The target is MobA, a protein from Bacteroidia, and the sequence used here may cover just one domain of it. The site is a long, mostly helical surface that mixes aromatic and aliphatic side chains with polar and charged ones.

Target sequence: MRNENRHGGSPSYRYYVRLNEKDNSRFLDLYEKSGIGNKSEFIRRRLFLTPFRVITHDKSAADYYTRLTHIHAQIRKVGVLYNQAVRSINTYHSVKTAAVLLQKLEQYTGELHALLEETNRLTKAFEERWLPR

Starting binder, an 80-residue minibinder: EEEEEEEEEEEDEEEYEKIYRRMKKLLREDVEYYKKQTEDLKKHLKKLFKGGFDESLKKVGEDLLKKREEFIEKLEKEAE

Co-folded model of the target and the binder:
Amino acid sequence: MRNENRHGGSPSYRYYVRLNEKDNSRFLDLYEKSGIGNKSEFIRRRLFLTPFRVITHDKSAADYYTRLTHIHAQIRKVGVLYNQAVRSINTYHSVKTAAVLLQKLEQYTGELHALLEETNRLTKAFEERWLPR
Amino acid sequence: EEEEEEEEEEEDEEEYEKIYRRMKKLLREDVEYYKKQTEDLKKHLKKLFKGGFDESLKKVGEDLLKKREEFIEKLEKEAE
């Protein structure tokens, strides 16, 4: 004996939401297509049976900003070292010194590319998770 | 009560938009920083190569500038 009307008690908590005209039209269209004769039941089914993005308590949005701020600081730190190496090139005129400084500059350029790749991943993840299209 | 719920939802959306704008601002600041650094690099490398350094070192410096400009272009796209 299965009965879809068997639920855990009558609903007793009420929450309010306001919809602009566009969202209200979309809501009504979905409701009418659902075949459910009760808007509250439609909302409950939609809320609990439809996956949607979840804001986790690791606070992904703030975590992404903190990570980007850290990358920004590292970019500036690498930039300072880069400028010091470039200025040293003009102070020292030996071939050996120039070669060493150019190798350092190539290493720093690689580090900047790696930081950019991480920045790109963080920005895309933030856009996909927290910003509507 | 209804106004309070709408205000909370709007505040959440504003918070994410503010965080996103701050992220983009940091990227734009990095773009400007690297553009200035690239101009300084060009000047210093020109001085170095006028000093008669080896052709292989000149090629390394030119490759470095190319990689640097590619980095800035990618960063500008990310900052948009």

Every structure and binding outcome described here comes from computational prediction, not from measurement.

The binder lays two helices along the site. Helix 1 runs from Y16 and Y20, near target F126 and W130, past target H72 and Y82 and on to target N90. A loop carrying F53 meets target V95, and helix 2 returns along target L102, E106 and L116. Each trial makes a substitution in the incumbent, meaning the best binder so far.

## Trial 1: E4R

With E4R, the complex is predicted to hold about as well as before. Position 4 lies in the acidic start of binder helix 1, and neither glutamate nor arginine keeps up any contact with the target. A few contacts shift elsewhere, including a new salt bridge from binder K74 to target E117, with no net benefit. The starting design remains the incumbent.

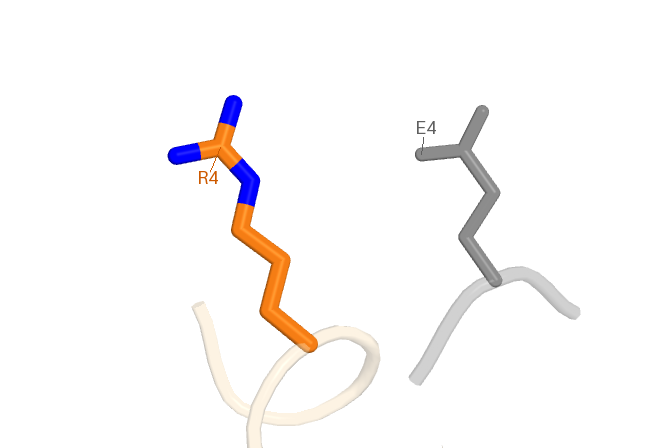
E4R, with the old binder laid onto the new pose, the old side chain gray and the new one orange; target residues, blue in close-ups, are too distant to appear. Throughout, dashed lines are the polar contacts of just the one model drawn; some don't hold up in repeat predictions, and the text doesn't count them.

## Trial 2: E29D

Predicted binding after E29D is on par with the incumbent's, so the substitution is not kept. On helix 1, E29 hydrogen-bonds through its backbone to target R76, whereas D29 only grazes that residue. The negative charge is preserved, and the bond seems to matter little.

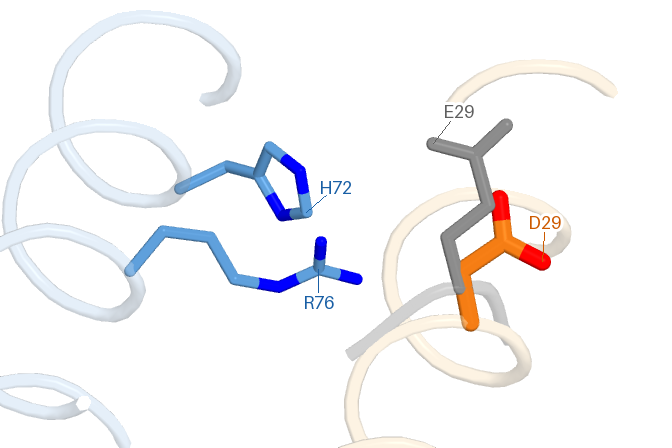
E29D beside target H72 and R76.

## Trial 3: R22K

For the binder carrying R22K, the modelled association is level with the incumbent's. Arginine and lysine both rest against target Y65 from helix 1, suggesting that either long, basic side chain can cover the ring. Binder Y34 loses its packing with target I75 at no evident cost. R22 stays.

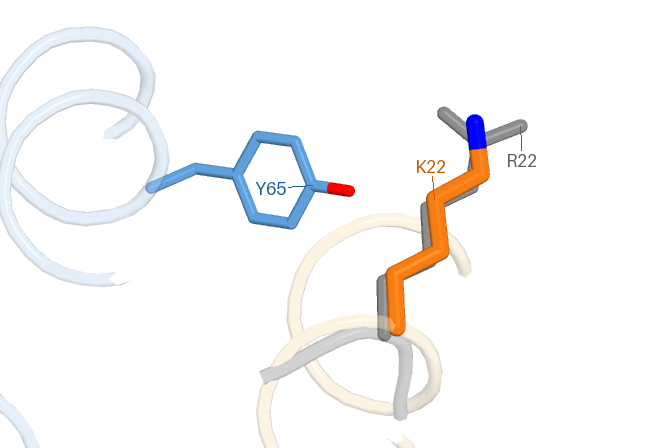
R22K beside target Y65.

## Trial 4: L48S

L48S leaves predicted affinity about where it was. Near the end of helix 1, leucine packs against target I89 and A98, while serine hydrogen-bonds to target N90 instead. The polar contact may offset the lost hydrophobic ones, though several other contacts also rearrange. The incumbent keeps L48.

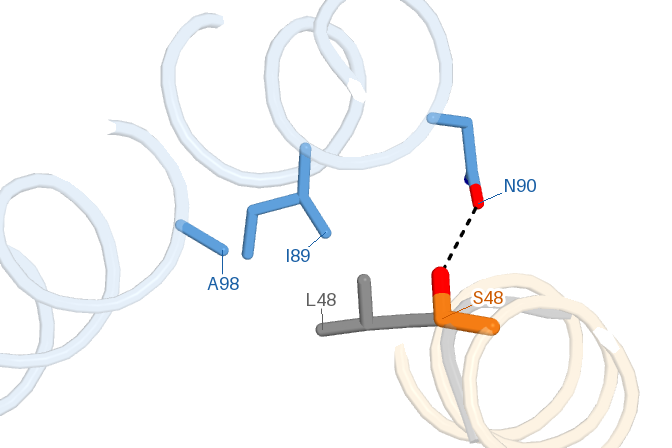
L48S with target I89, N90 and A98.

## Trial 5: V60R

Owing to V60R, the predicted complex strengthens greatly. Valine on helix 2 lies against target L102, whereas arginine reaches target E106 and forms a salt bridge. Binder K67 gives up its own bridge to that glutamate, so the likely explanation is that R60 is the better placed partner, with a guanidinium group well suited to a carboxylate. V60R is carried forward.

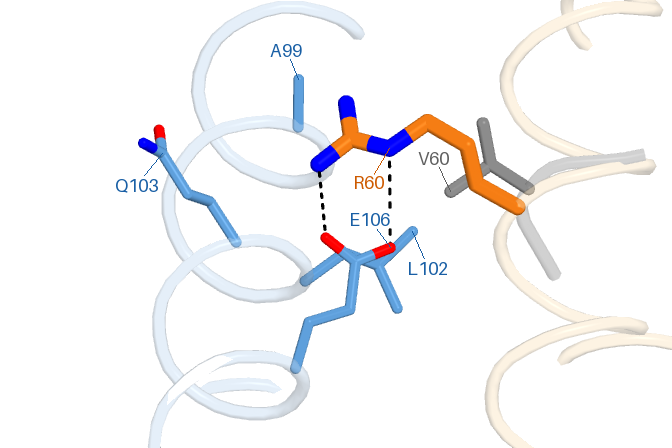
V60R with target A99, L102, Q103 and E106, the old binder laid onto the new pose.

## Trial 6: K24E

Binding after K24E is predicted to be far worse than the incumbent's. K24 on helix 1 only brushes target E127, and the variant cannot be placed on the target with confidence, so its contacts are unknown. Repulsion between the new glutamate and target E127 is a plausible cause, but only an inference. K24 stays.

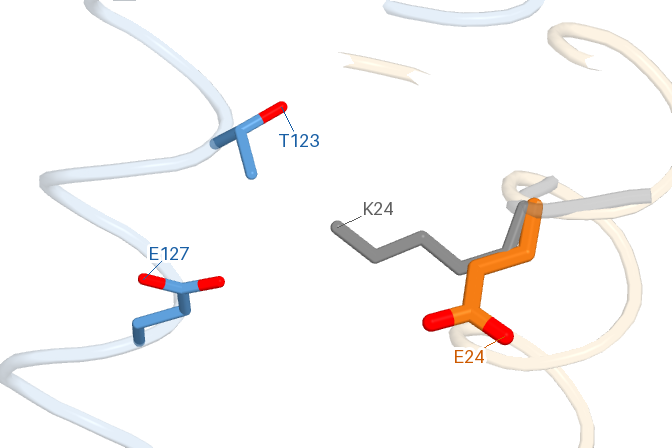
K24E with target T123 and E127.

## Trial 7: K74V

With K74V, the computed association is disfavored relative to the incumbent. Lysine, late in helix 2, leans on target L116, while valine makes no lasting contact. The methylene chain of a lysine can serve as a packing surface, and valine is probably too short to replace it. The substitution is dropped.

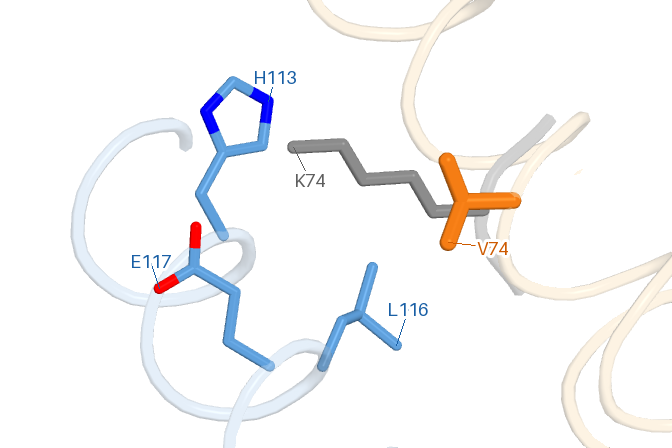
K74V with target H113, L116 and E117.

## Trial 8: L26I

L26I retains roughly the incumbent's predicted affinity. Both isomers sit against target H72 from helix 1, and nothing changes elsewhere. Moving the branch point without adding size appears to make little difference here, so leucine stays.

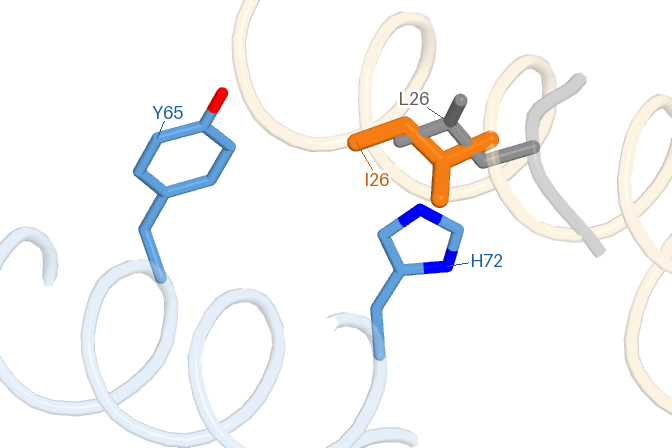
L26I with target Y65 and H72.

## Trial 9: E6R

With E6R, the modelled complex stays about as stable as before. Neither residue engages the target steadily from this early part of helix 1. As at binder position 4, a charge reversal away from the interface seems to go unnoticed, and it is not adopted.

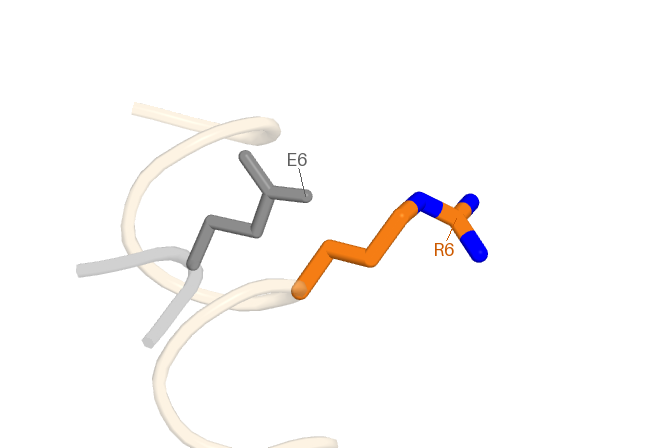
E6R, with the old binder laid onto the new pose and no target residue near enough to draw.

## Trial 10: L57A

Predicted binding after L57A is worse than the incumbent's. Leucine near the start of helix 2 nestles against target A99 and L102, while alanine keeps only a glancing touch with the latter. Alanine suits a helix well, so the loss probably comes from uncovering this hydrophobic patch. L57 is retained.

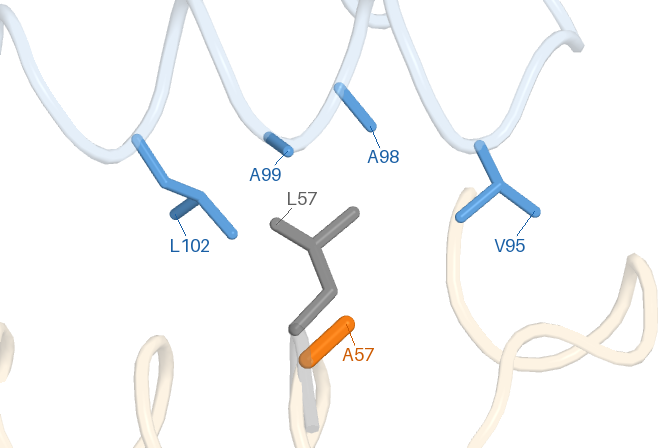
L57A with target V95, A98, A99 and L102.

## Trial 11: R60N

For the binder carrying R60N, association is predicted to be less favorable than for the incumbent. The short, neutral asparagine loses the salt bridge to target E106 and scarcely reaches target L102. Binder K67 resumes its bridge to the glutamate without making up the difference, which supports the idea that the placement of the positive partner matters. R60 stays.

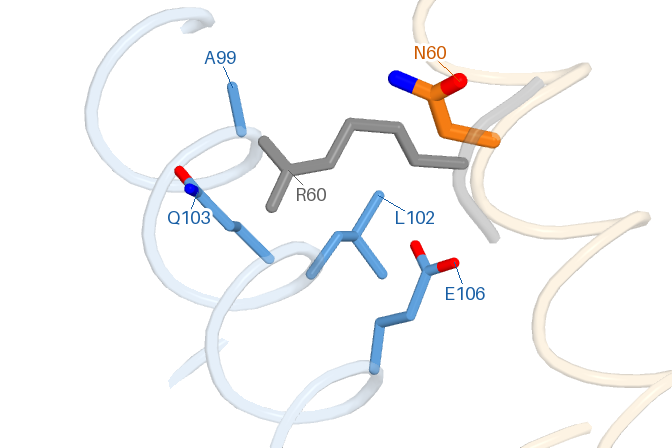
R60N with target A99, L102, Q103 and E106.

## Trial 12: K74I

K74I diminishes predicted affinity relative to the incumbent. Like valine, isoleucine fails to keep the lysine's contact with target L116, and binder E78 loses its hold on that leucine too. Both β-branched replacements thus fare worse, suggesting that reach and flexibility count for more here than hydrophobicity. K74 remains.

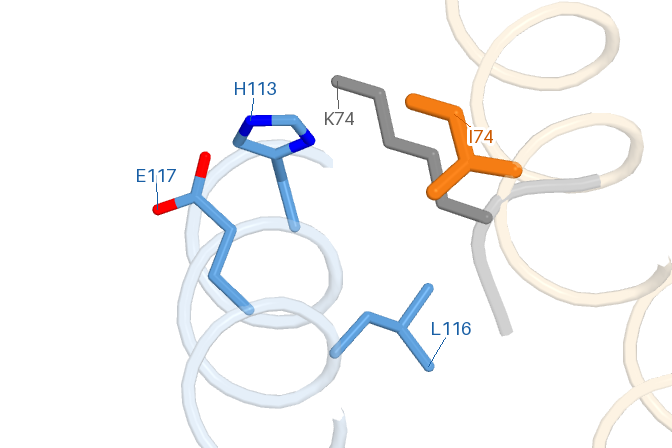
K74I with target H113, L116 and E117.

## Trial 13: Y20G

Owing to Y20G, the modelled complex weakens. The tyrosine on helix 1 packs with target F126, E127 and L131 and also hydrogen-bonds to that glutamate. Glycine keeps none of this and may loosen the helix as well, so either effect could contribute. The incumbent keeps Y20.

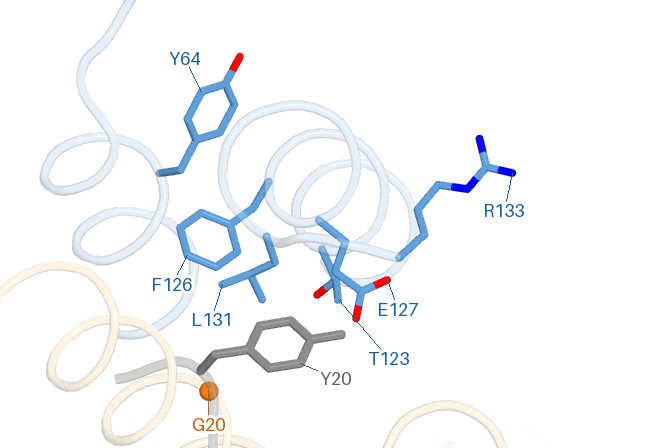
Y20G with target Y64, T123, F126, E127, L131 and R133.

## Trial 14: L26M

Binding after L26M is predicted to be better than the incumbent's. Leucine here contacts target H72, and methionine keeps that contact while extending to target L68. Its longer, unbranched chain plausibly fits this surface better than leucine or isoleucine does.

Elsewhere, binder Y20 picks up target Y64, while hydrogen bonds are lost from binder Q37 to the backbone of target G79 and from binder H44 to target N90. The incumbent becomes L26M/V60R.

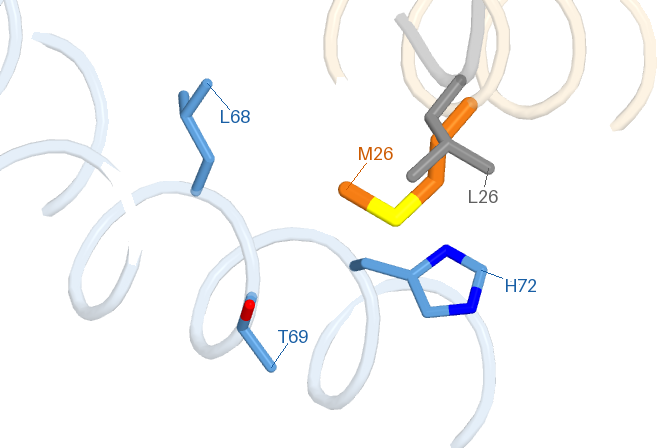
L26M with target L68, T69 and H72.

## Trial 15: H44A

With H44A, the predicted association is disfavored relative to the incumbent. Histidine, late in helix 1, rests on target V86, and alanine touches both target V86 and I89, with further packing appearing elsewhere. The contacts do not explain this result. H44 stays.

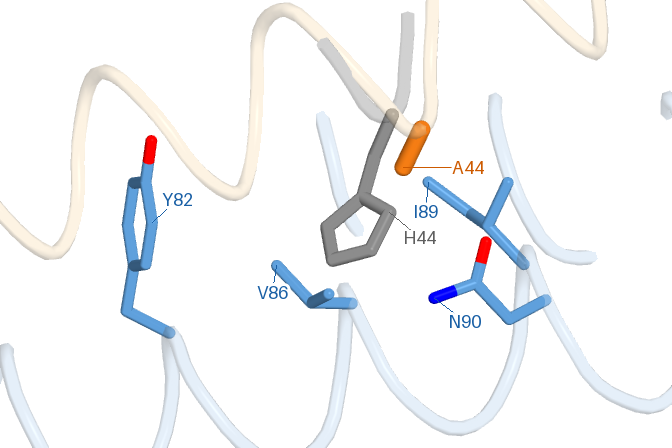
H44A with target Y82, V86, I89 and N90.

## Trial 16: L41F

L41F lowers computed affinity compared with the incumbent. L41 on helix 1 packs against target Y82 and hydrogen-bonds to it through the binder backbone. Phenylalanine gives up both interactions and meets target V86 and L105 instead. The larger ring may disturb the close fit around the tyrosine, and it is not kept.

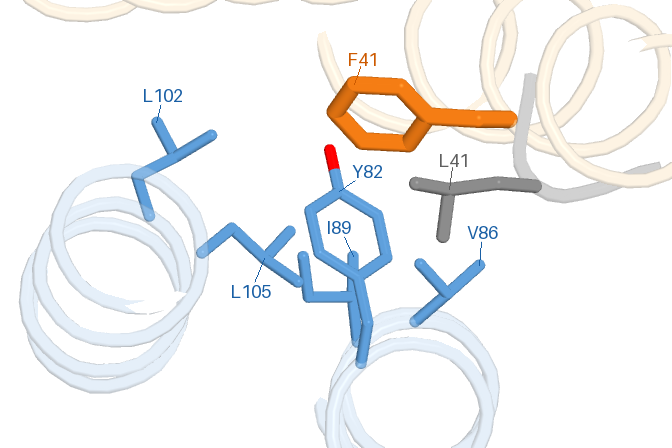
L41F with target Y82, V86, I89, L102 and L105.

## Trial 17: L41A

Owing to L41A, the complex is expected to weaken. Alanine still touches target Y82, but the backbone hydrogen bond disappears, and binder I19 loses target Y65. A larger and a smaller residue have now both lost that bond, suggesting that leucine's size sets a favorable spacing. L41 stays.

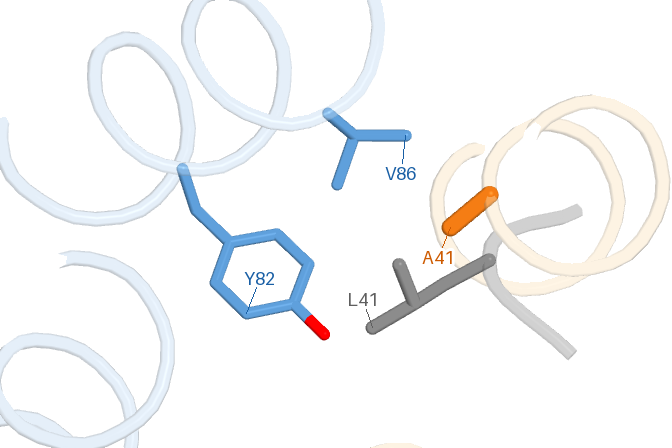
L41A with target Y82 and V86.

## Trial 18: L27Q

Predicted binding after L27Q is far better than the incumbent's. Leucine on helix 1 lies against target L68, whereas glutamine packs with target T119 and T123 and hydrogen-bonds to target N120. An amide seems a good match for this cluster of neutral polar side chains.

The binder also shifts on the target. Its I19 moves from target Y65 to F126, its R22 and M23 gain target Y65 and Y64 respectively, and its Y20 lets go of target Y64. The backbone bond from binder L41 to target Y82 is lost, so it is evidently dispensable in this pose. Some of the gain may come from this repositioning. L27Q is kept.

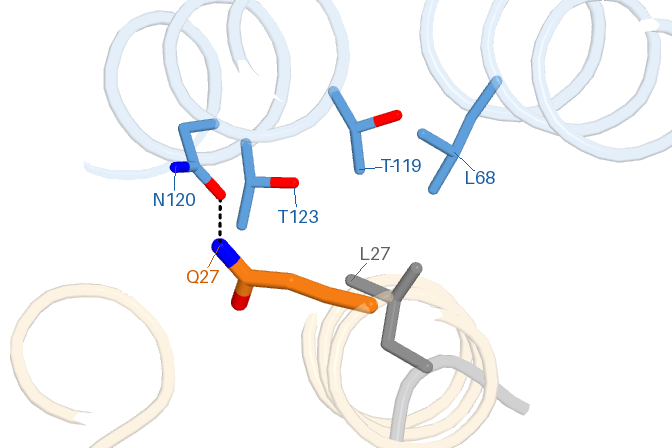
L27Q with target L68, T119, N120 and T123.

## The resulting design and what the target wants

The best design is L26M/L27Q/V60R, which has a confidently modelled interface and is predicted to bind far better than the starting binder.

Final sequence: EEEEEEEEEEEDEEEYEKIYRRMKKMQREDVEYYKKQTEDLKKHLKKLFKGGFDESLKKRGEDLLKKREEFIEKLEKEAE

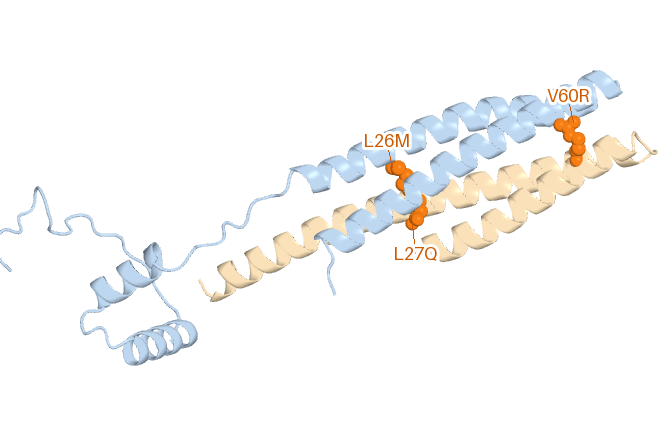
The whole final complex, with the target pale blue, the binder pale orange and the side chains of L26M/L27Q/V60R as orange spheres.

On binder helix 1, the predictions favor tyrosine at 20 against target F126, E127 and L131, a flexible hydrophobic residue at 26 reaching target L68 and H72, and an amide at 27 facing target T119, N120 and T123. They also prefer leucine at 41 and histidine at 44 to the replacements tried. Binder Y16, M23, D30, Y33, Y34, Q37, R68 and F71 supply much of the remaining modelled interface, though none was varied.

On binder helix 2, the predictions favor a sizeable aliphatic residue at 57 for the patch around target A99, arginine at 60 paired with target E106, and a long lysine at 74, which bridges to target E117 in the final model.

Binder positions 4, 6, 22, 29 and 48 tolerate the substitutions tried but gain nothing from them. The predictions argue against an acidic residue at 24, β-branched residues at 74, a bulky ring at 41, and cutting back the side chains at 20, 41, 44, 57 or 60.